# An antibody Fv against an Enterobacter HEAT repeat protein

The binder covers a patch of helices and loops on a HEAT repeat domain-containing protein from Enterobacter, a surface that mixes charged and hydrophobic side chains.

Target sequence: MEILMEHDVVTRLIELTRKSDNRIAVSAIYALGEGAPTTREVIARLLELTNKADPELAAASASALGRIFRRR

Starting heavy (VH) and light (VL) chains: VH: QVQLQESGPGLVAPSQSLSITCTVSGFSLTYYDVNWVRQPPGKGLEWLGMIWASGSTYYNSALKSRLSISKDNSKSQVFLKMNSLHTDDTARYYCAREDRMSLDYWGQGTTLTVSS VL: DIVLTQSPASLSASVGETVTITCRASGNIGITLAWYQQKQGKSPQLLVYSVSFLDDGVPSRFSGSGSGTQYSLKINSLQPEDFGSYYCQHATENPSTFGGGTKLEIK

Co-folded model of the target and the binder:
């Protein structure tokens, strides 16, 4: 049985991935990887982040995607 | 246990409206996106639109003015409405669950015939 | 909108042969490419997701590959049960689109 984040939590975490402070953005990215539903909204945002020039955000997002696909 | 089942009117006259219901079980509509796809007889698959777990909707560009997708999370139902039907809307209509950006479970589909 | 062009539109091959079906995109789609098999009279079934991952229960003779705008589905050692239609689909953006399909007939 998989426990998934409520919609309001997911929405807030997606918002936090847009913050200019990388500590906040990276933490939100990892949280999405750990518990977010595997929806178009979540995966599309993480894929977008893998294309960012900022290597810290791109690396965090790749890790989160790996977790999402492995959670199956 | 994941199942989707489409239910629709079967035969409809031109210019009327279509309503198809997708009833799902084995998963929650608050956690999964649902897509609608149709297939005219002897032809390929055509994406119609989708509703996100969050409720946002997106539509096929050519059909957007005639389509509406909605859902009732508590009833586990997704609804497709299409207005101003034409005979070339004759097709089998599917709902499908999306997971990780692909359609992992499909309903059996329901046939719509648009004819006088 | 991103257009997916599948080739060939139809293909005949013998049991035991290896075939490749291609899907070319009009814009970059990355890893959001899936492949579906549809046997006559049945609903489509997911074969491959995220370009190269096989869905549960799909035989290892199927494999997907590609990147950018060029993608392929390969079927090694064709079996009689592999005949039917094959479709690629992208989910890179909305609207999502399908390729035109490839009908595979077994000689």

At the start, the heavy chain meets the target's stretch from Pro37 to Glu41 and the neighbouring Ile43 and Ala44, while both chains reach target Leu47 and Phe69. Numbering runs sequentially along each chain, and residues called heavy or light belong to the binder. All structures and binding effects here come from computation, not measurement.

## 1. Heavy Ser54

Is tyrosine in place of heavy Ser54 an improvement or a regression? A predicted regression. This CDR-H2 serine only grazes target His7 and Glu41, and the tyrosine variant has no reliable pose. The ring may be too bulky here.

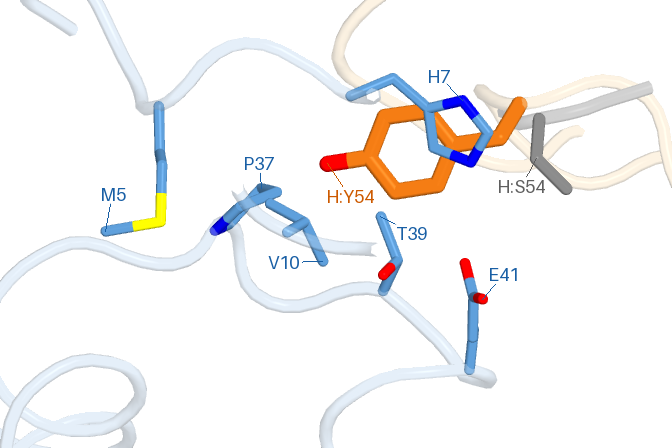
Heavy Ser54 to tyrosine near target His7 and Glu41, with the old side chain gray, the new one orange and the target blue. Here and below, any dashes link polar atoms that lie close in one sampled model; only those that persist from model to model count as bonds in the text.

## 2. Heavy Arg100

What is the outlook for asparagine in place of heavy Arg100? Binding is likely much impaired. In CDR-H3, the arginine pairs backbones with target Thr38, hydrogen-bonds to the Ile68 backbone, and lies against Thr38, Ile43, Phe69 and Arg72. Asparagine, which yields no trustworthy pose, may offer too little nonpolar surface.

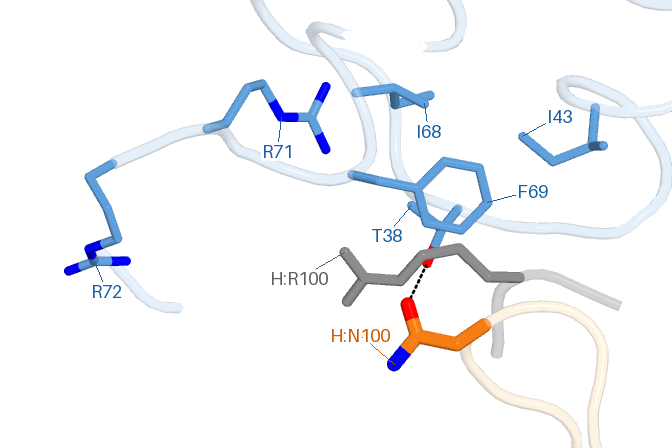
Heavy Arg100 to asparagine, with target Thr38, Ile43, Phe69 and Arg72.

## 3. Heavy Trp52

Does tyrosine in place of heavy Trp52 gain or lose affinity? It is predicted to lose a great deal. The CDR-H2 tryptophan rests against target Arg40 and Glu41. The variant cannot be placed with confidence, which suggests that the broader indole ring matters.

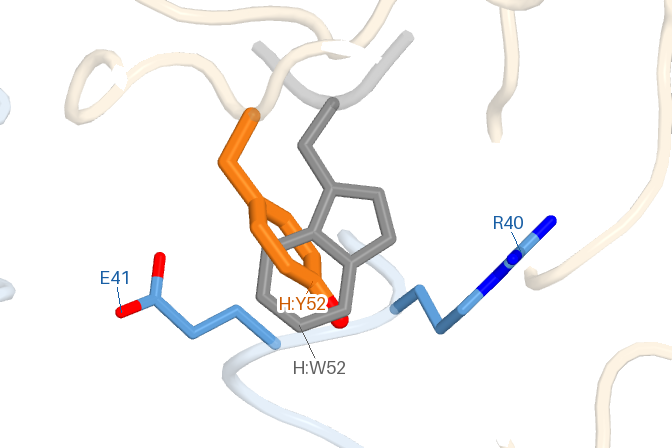
Heavy Trp52 to tyrosine, with target Arg40 and Glu41.

## 4. Light Ser96

What would you expect from tyrosine in place of light Ser96? Much weaker binding, probably. This CDR-L3 serine just brushes target Arg40. No dependable pose emerges with tyrosine, perhaps because it crowds the arginine's space.

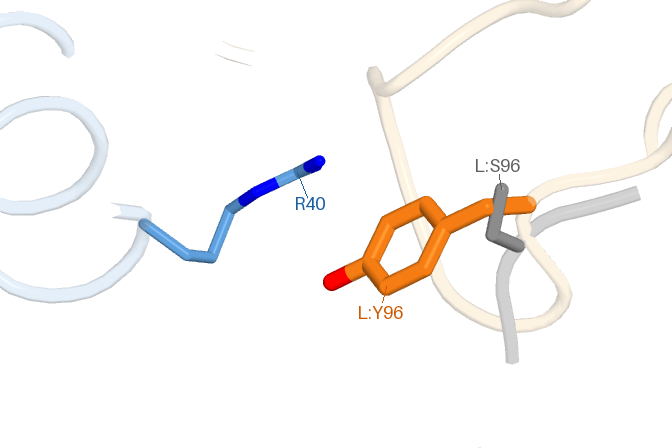
Light Ser96 to tyrosine, with target Arg40.

## 5. Heavy Arg100

Is threonine in place of heavy Arg100 beneficial, detrimental or neutral? Beneficial, by prediction. Threonine gives up the bond to target Ile68 and the packing against Thr38, but keeps the Thr38 backbone pairing and still touches Ile43, Phe69 and Arg72. Both it and heavy Ser102 now hydrogen-bond to Arg72.

Removing a positive charge beside Arg72 plausibly helps. Asparagine does that too, so threonine's branched shape and methyl group probably also count. This becomes the best design so far.

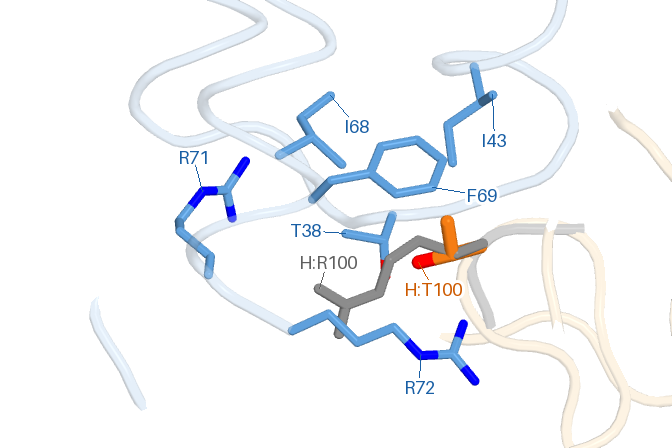
Heavy Arg100 to threonine, with target Thr38, Ile43, Phe69 and Arg72.

## 6. Heavy Thr100

Would lysine in place of heavy Thr100 make the design bind any differently? Yes, more weakly, the prediction says. Lysine keeps the backbone pairing and lies against target Thr38, Ile43 and Phe69. However, Arg72 loses its hydrogen bonds to heavy positions 99, 100 and 102, consistent with repulsion between like charges. Threonine stays.

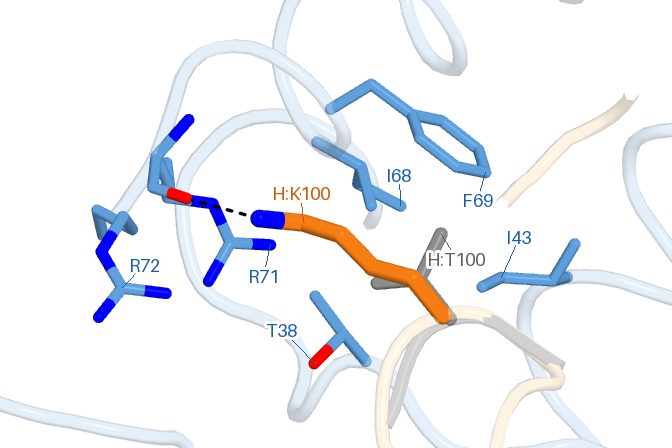
Heavy Thr100 to lysine, with target Thr38, Ile43, Phe69 and Arg72.

## 7. Light Pro95

Does threonine in place of light Pro95 mark a step forward or back? A step forward in predicted binding. The CDR-L3 proline has no lasting target contact, whereas threonine hydrogen-bonds through its backbone to target Arg40. Releasing proline's constraint may let the loop settle differently.

Elsewhere, heavy Ser54 now rests on target His7, heavy Glu98 gains packing against Arg40, and light Phe53 meets Phe69. Light Asn94 loses its bond to Arg40, and heavy Met101 leaves Leu47. The change is carried forward.

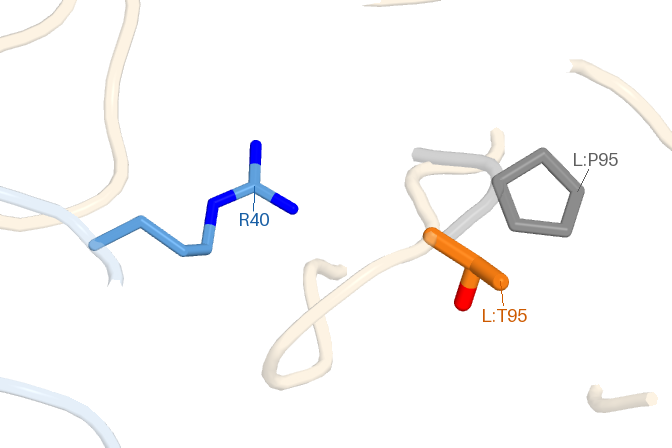
Light Pro95 to threonine, with target Arg40.

## 8. Light Ile31

How should valine in place of light Ile31 compare with the best design so far? Binding is likely comparable. Either side chain in CDR-L1 touches target Leu47, so isoleucine's extra carbon seems dispensable. With nothing gained, isoleucine remains.

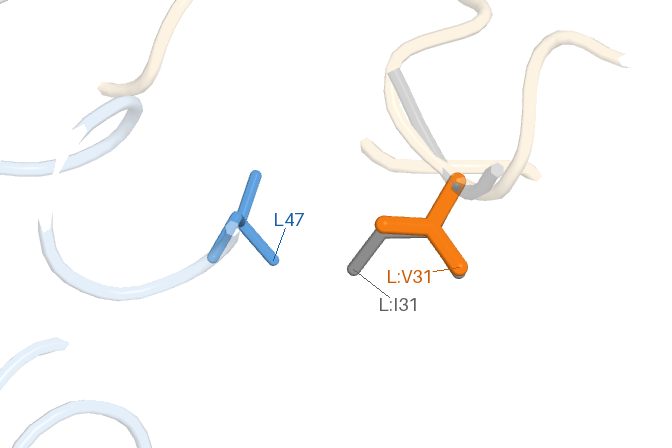
Light Ile31 to valine, with target Leu47.

## 9. Light Ser50

Is affinity gained or lost with alanine in place of light Ser50? Neither; predicted affinity is about the same. Both small residues sit against target Phe69 from CDR-L2, suggesting that the hydroxyl adds little. Serine is retained.

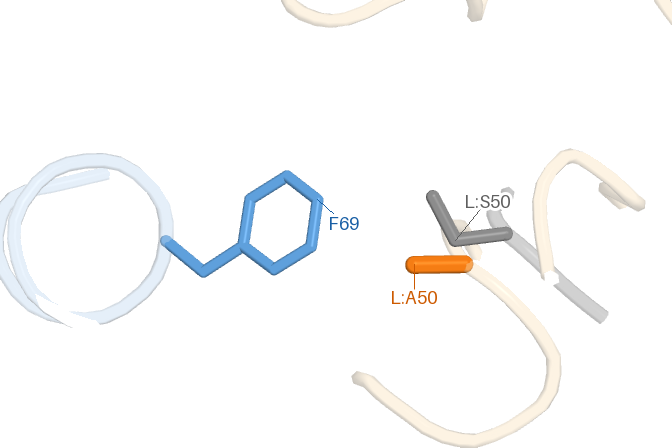
Light Ser50 to alanine, with target Phe69.

## 10. Heavy Asp33

What do you anticipate with asparagine in place of heavy Asp33? Expect far weaker binding. The CDR-H1 aspartate contacts target Thr39 and hydrogen-bonds to the Arg40 backbone. Asparagine is nearly the same shape yet gives no convincing pose, pointing to a need for the charged carboxylate.

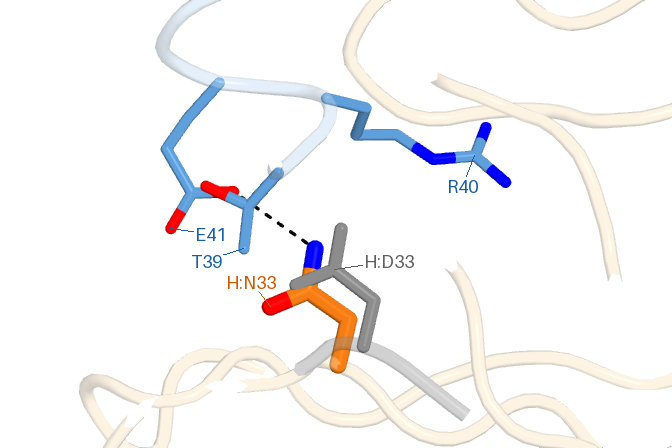
Heavy Asp33 to asparagine, with target Thr39, Arg40 and Glu41.

## 11. Heavy Ser54

Would you call asparagine in place of heavy Ser54 helpful, harmful or neutral? Neutral, as modelled. It keeps the contact with target His7 and adds a hydrogen bond to Glu41, while heavy Met101 loses touch with Ala44. A modest polar residue apparently fits where tyrosine does not, but serine stays.

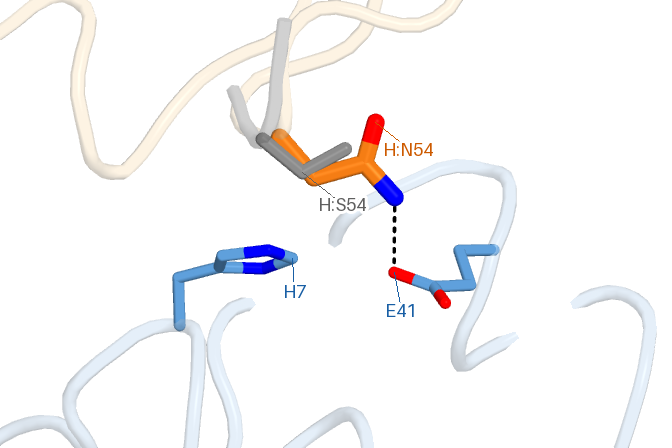
Heavy Ser54 to asparagine, with target His7 and Glu41.

## 12. Heavy Glu98

Would glutamine in place of heavy Glu98 alter binding? Yes, it is predicted to be far weaker. The CDR-H3 glutamate lies along target Arg40 and forms a salt bridge with it. Glutamine has the length without the charge, and its pose is uncertain, so the charge looks essential.

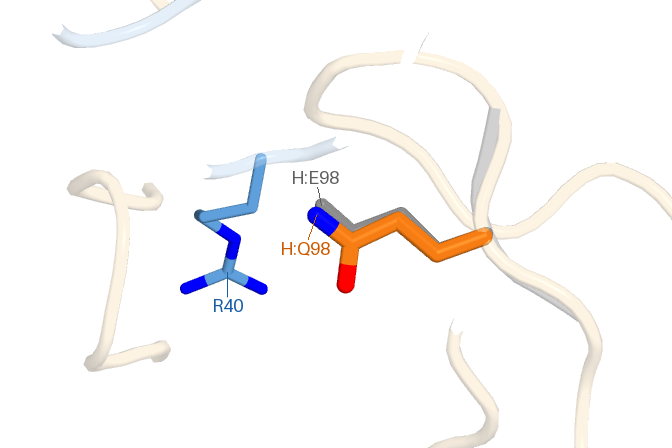
Heavy Glu98 to glutamine, with the variant laid onto the earlier design's pose beside target Arg40.

## 13. Heavy Asn35

Is glutamine in place of heavy Asn35 an advance or a setback? A computed setback. Both residues make only glancing contact with target Arg40 from CDR-H1, so the contacts do not explain the loss.

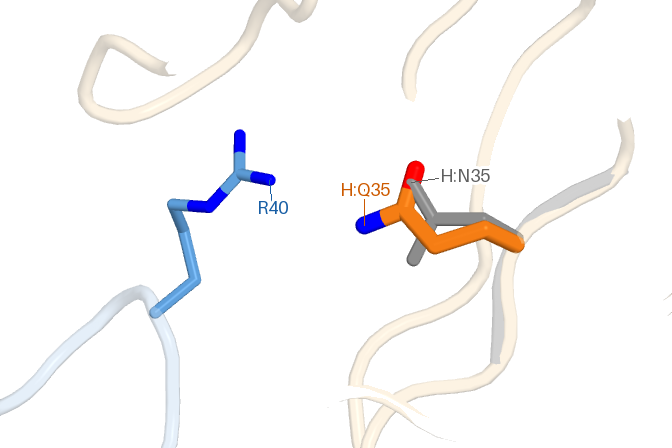
Heavy Asn35 to glutamine, with target Arg40.

## 14. Heavy Thr100

What is the forecast for proline in place of heavy Thr100? Binding is likely to suffer greatly. Proline has no backbone NH to donate, which may explain why the pairing with target Thr38 disappears. It touches only Phe69, losing Ile43 and Arg72. Heavy Asp99 also parts from target Arg72, heavy Met101 from Ala44, and light Ile31 from Leu47.

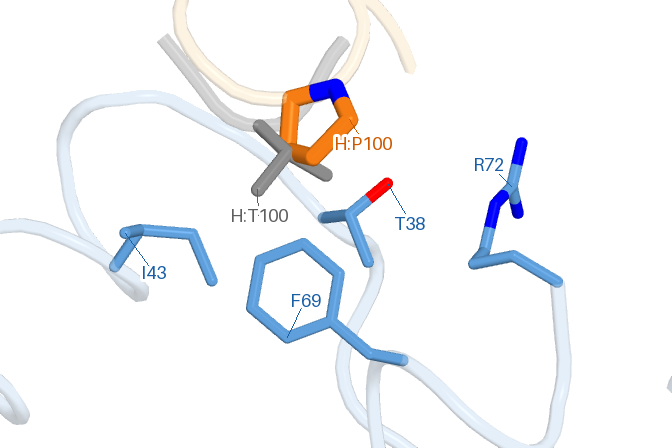
Heavy Thr100 to proline, with target Thr38, Ile43, Phe69 and Arg72.

## 15. Heavy Asn35

Does aspartate in place of heavy Asn35 raise or lower affinity? Neither; computed affinity holds roughly steady. A glancing contact with target Arg40 becomes a salt bridge, but heavy Glu98 already pairs with that charge, so another acid may add little. Asparagine stays.

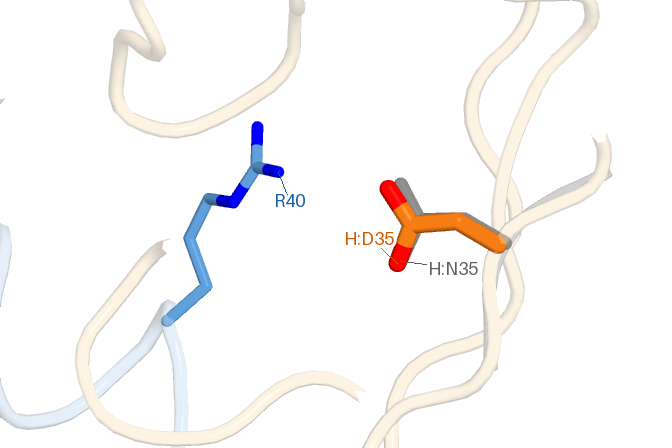
Heavy Asn35 to aspartate, with target Arg40.

## 16. Heavy Met101

What would you expect with valine in place of heavy Met101? Roughly unchanged binding, probably. This CDR-H3 methionine covers target Arg40, Ile43 and Ala44, and valine keeps all but Ala44. Light Asp55 gains a salt bridge to target Arg72, while heavy Ser54 leaves His7 and heavy Thr100 leaves Ile43. These shifts may cancel, and methionine is kept.

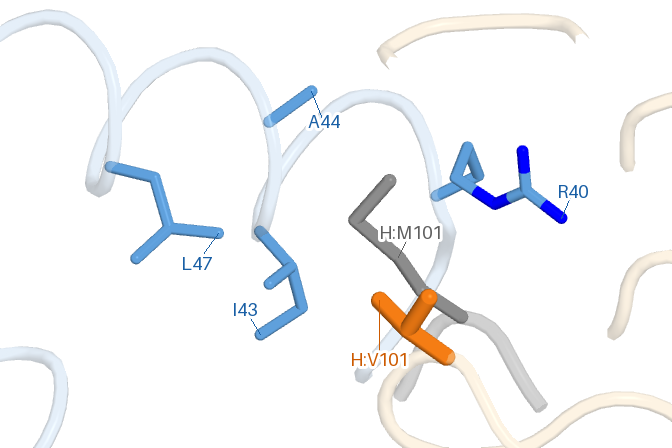
Heavy Met101 to valine, with target Arg40, Ile43, Ala44 and Leu47.

## 17. Heavy Met101

Is tyrosine in place of heavy Met101 beneficial, detrimental or neutral? Strongly detrimental, by prediction. Like valine, it touches target Arg40 and Ile43 but not Ala44, and heavy Ser54 leaves His7. This time light Ile31 also loses Leu47 and light Phe53 loses Phe69. New hydrogen bonds from heavy Ser54 to Glu41 and from the heavy Thr100 backbone to Arg72 do not compensate. The large ring may push the light chain away.

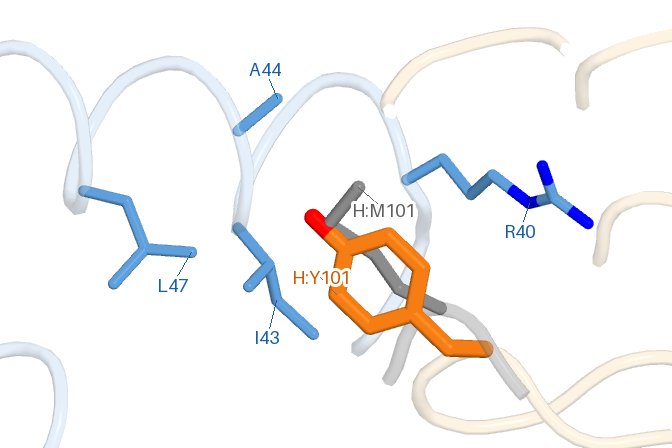
Heavy Met101 to tyrosine, with target Arg40, Ile43, Ala44 and Leu47.

## 18. Heavy Asp99

Would serine in place of heavy Asp99 shift binding? Yes, it is predicted to be stronger. The CDR-H3 aspartate hydrogen-bonds to target Thr38, touches Arg72 and bonds to it through the backbone. Serine keeps only the Thr38 bond, and light Asp55 now forms a salt bridge with Arg72. Heavy Thr100 trades packing on Ile43 for Thr38, and heavy Met101 loses Ala44.

The smaller, neutral residue may free Arg72 for a better partner, although the same salt bridge brings no net gain in variant 16. The change is kept.

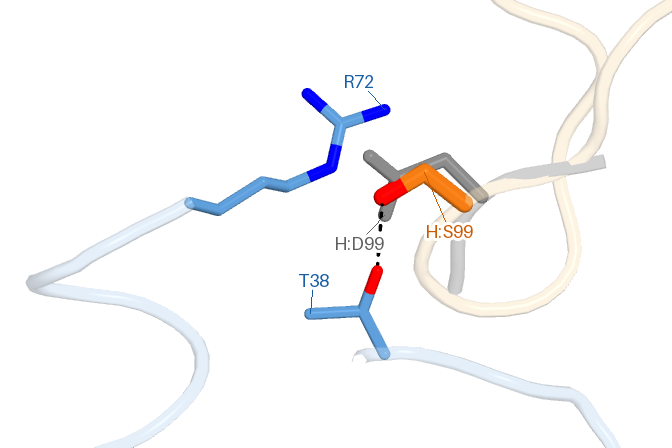
Heavy Asp99 to serine, with target Thr38 and Arg72.

## What this target wants

The best design overall carries heavy Ser99, heavy Thr100 and light Thr95. It is predicted to bind far better than the starting design, with a confidently modelled interface.

Final sequences: VH: QVQLQESGPGLVAPSQSLSITCTVSGFSLTYYDVNWVRQPPGKGLEWLGMIWASGSTYYNSALKSRLSISKDNSKSQVFLKMNSLHTDDTARYYCARESTMSLDYWGQGTTLTVSS VL: DIVLTQSPASLSASVGETVTITCRASGNIGITLAWYQQKQGKSPQLLVYSVSFLDDGVPSRFSGSGSGTQYSLKINSLQPEDFGSYYCQHATENTSTFGGGTKLEIK

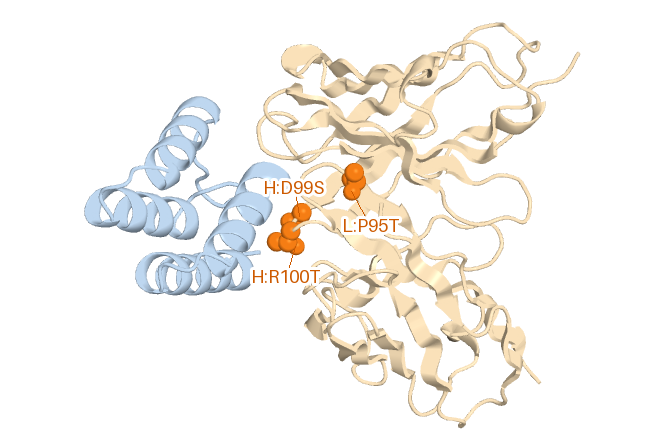
The final complex, with the target pale blue, the binder pale orange and the side chains that differ from the start as orange spheres.

The predictions favor a close enclosure around target Arg40: acids at heavy 33 and 98, tryptophan at heavy 52, and a moderately sized hydrophobic residue at heavy 101. In CDR-L3, they prefer threonine to proline at light 95, where the backbone can bond to Arg40.

Along target Thr38 and Arg72, they favor small hydroxyl-bearing residues, serine at heavy 99 and threonine at heavy 100, with the backbone pairing to Thr38 intact. Light 31, against target Leu47, and light 50, against Phe69, tolerate conservative changes.

They argue against neutralizing either key acid, putting lysine, arginine, asparagine or proline at heavy 100, lengthening heavy 35 to glutamine, and placing tyrosine at heavy 52, 54 or 101 or light 96. An added hydrogen bond or salt bridge does not by itself ensure better predicted binding.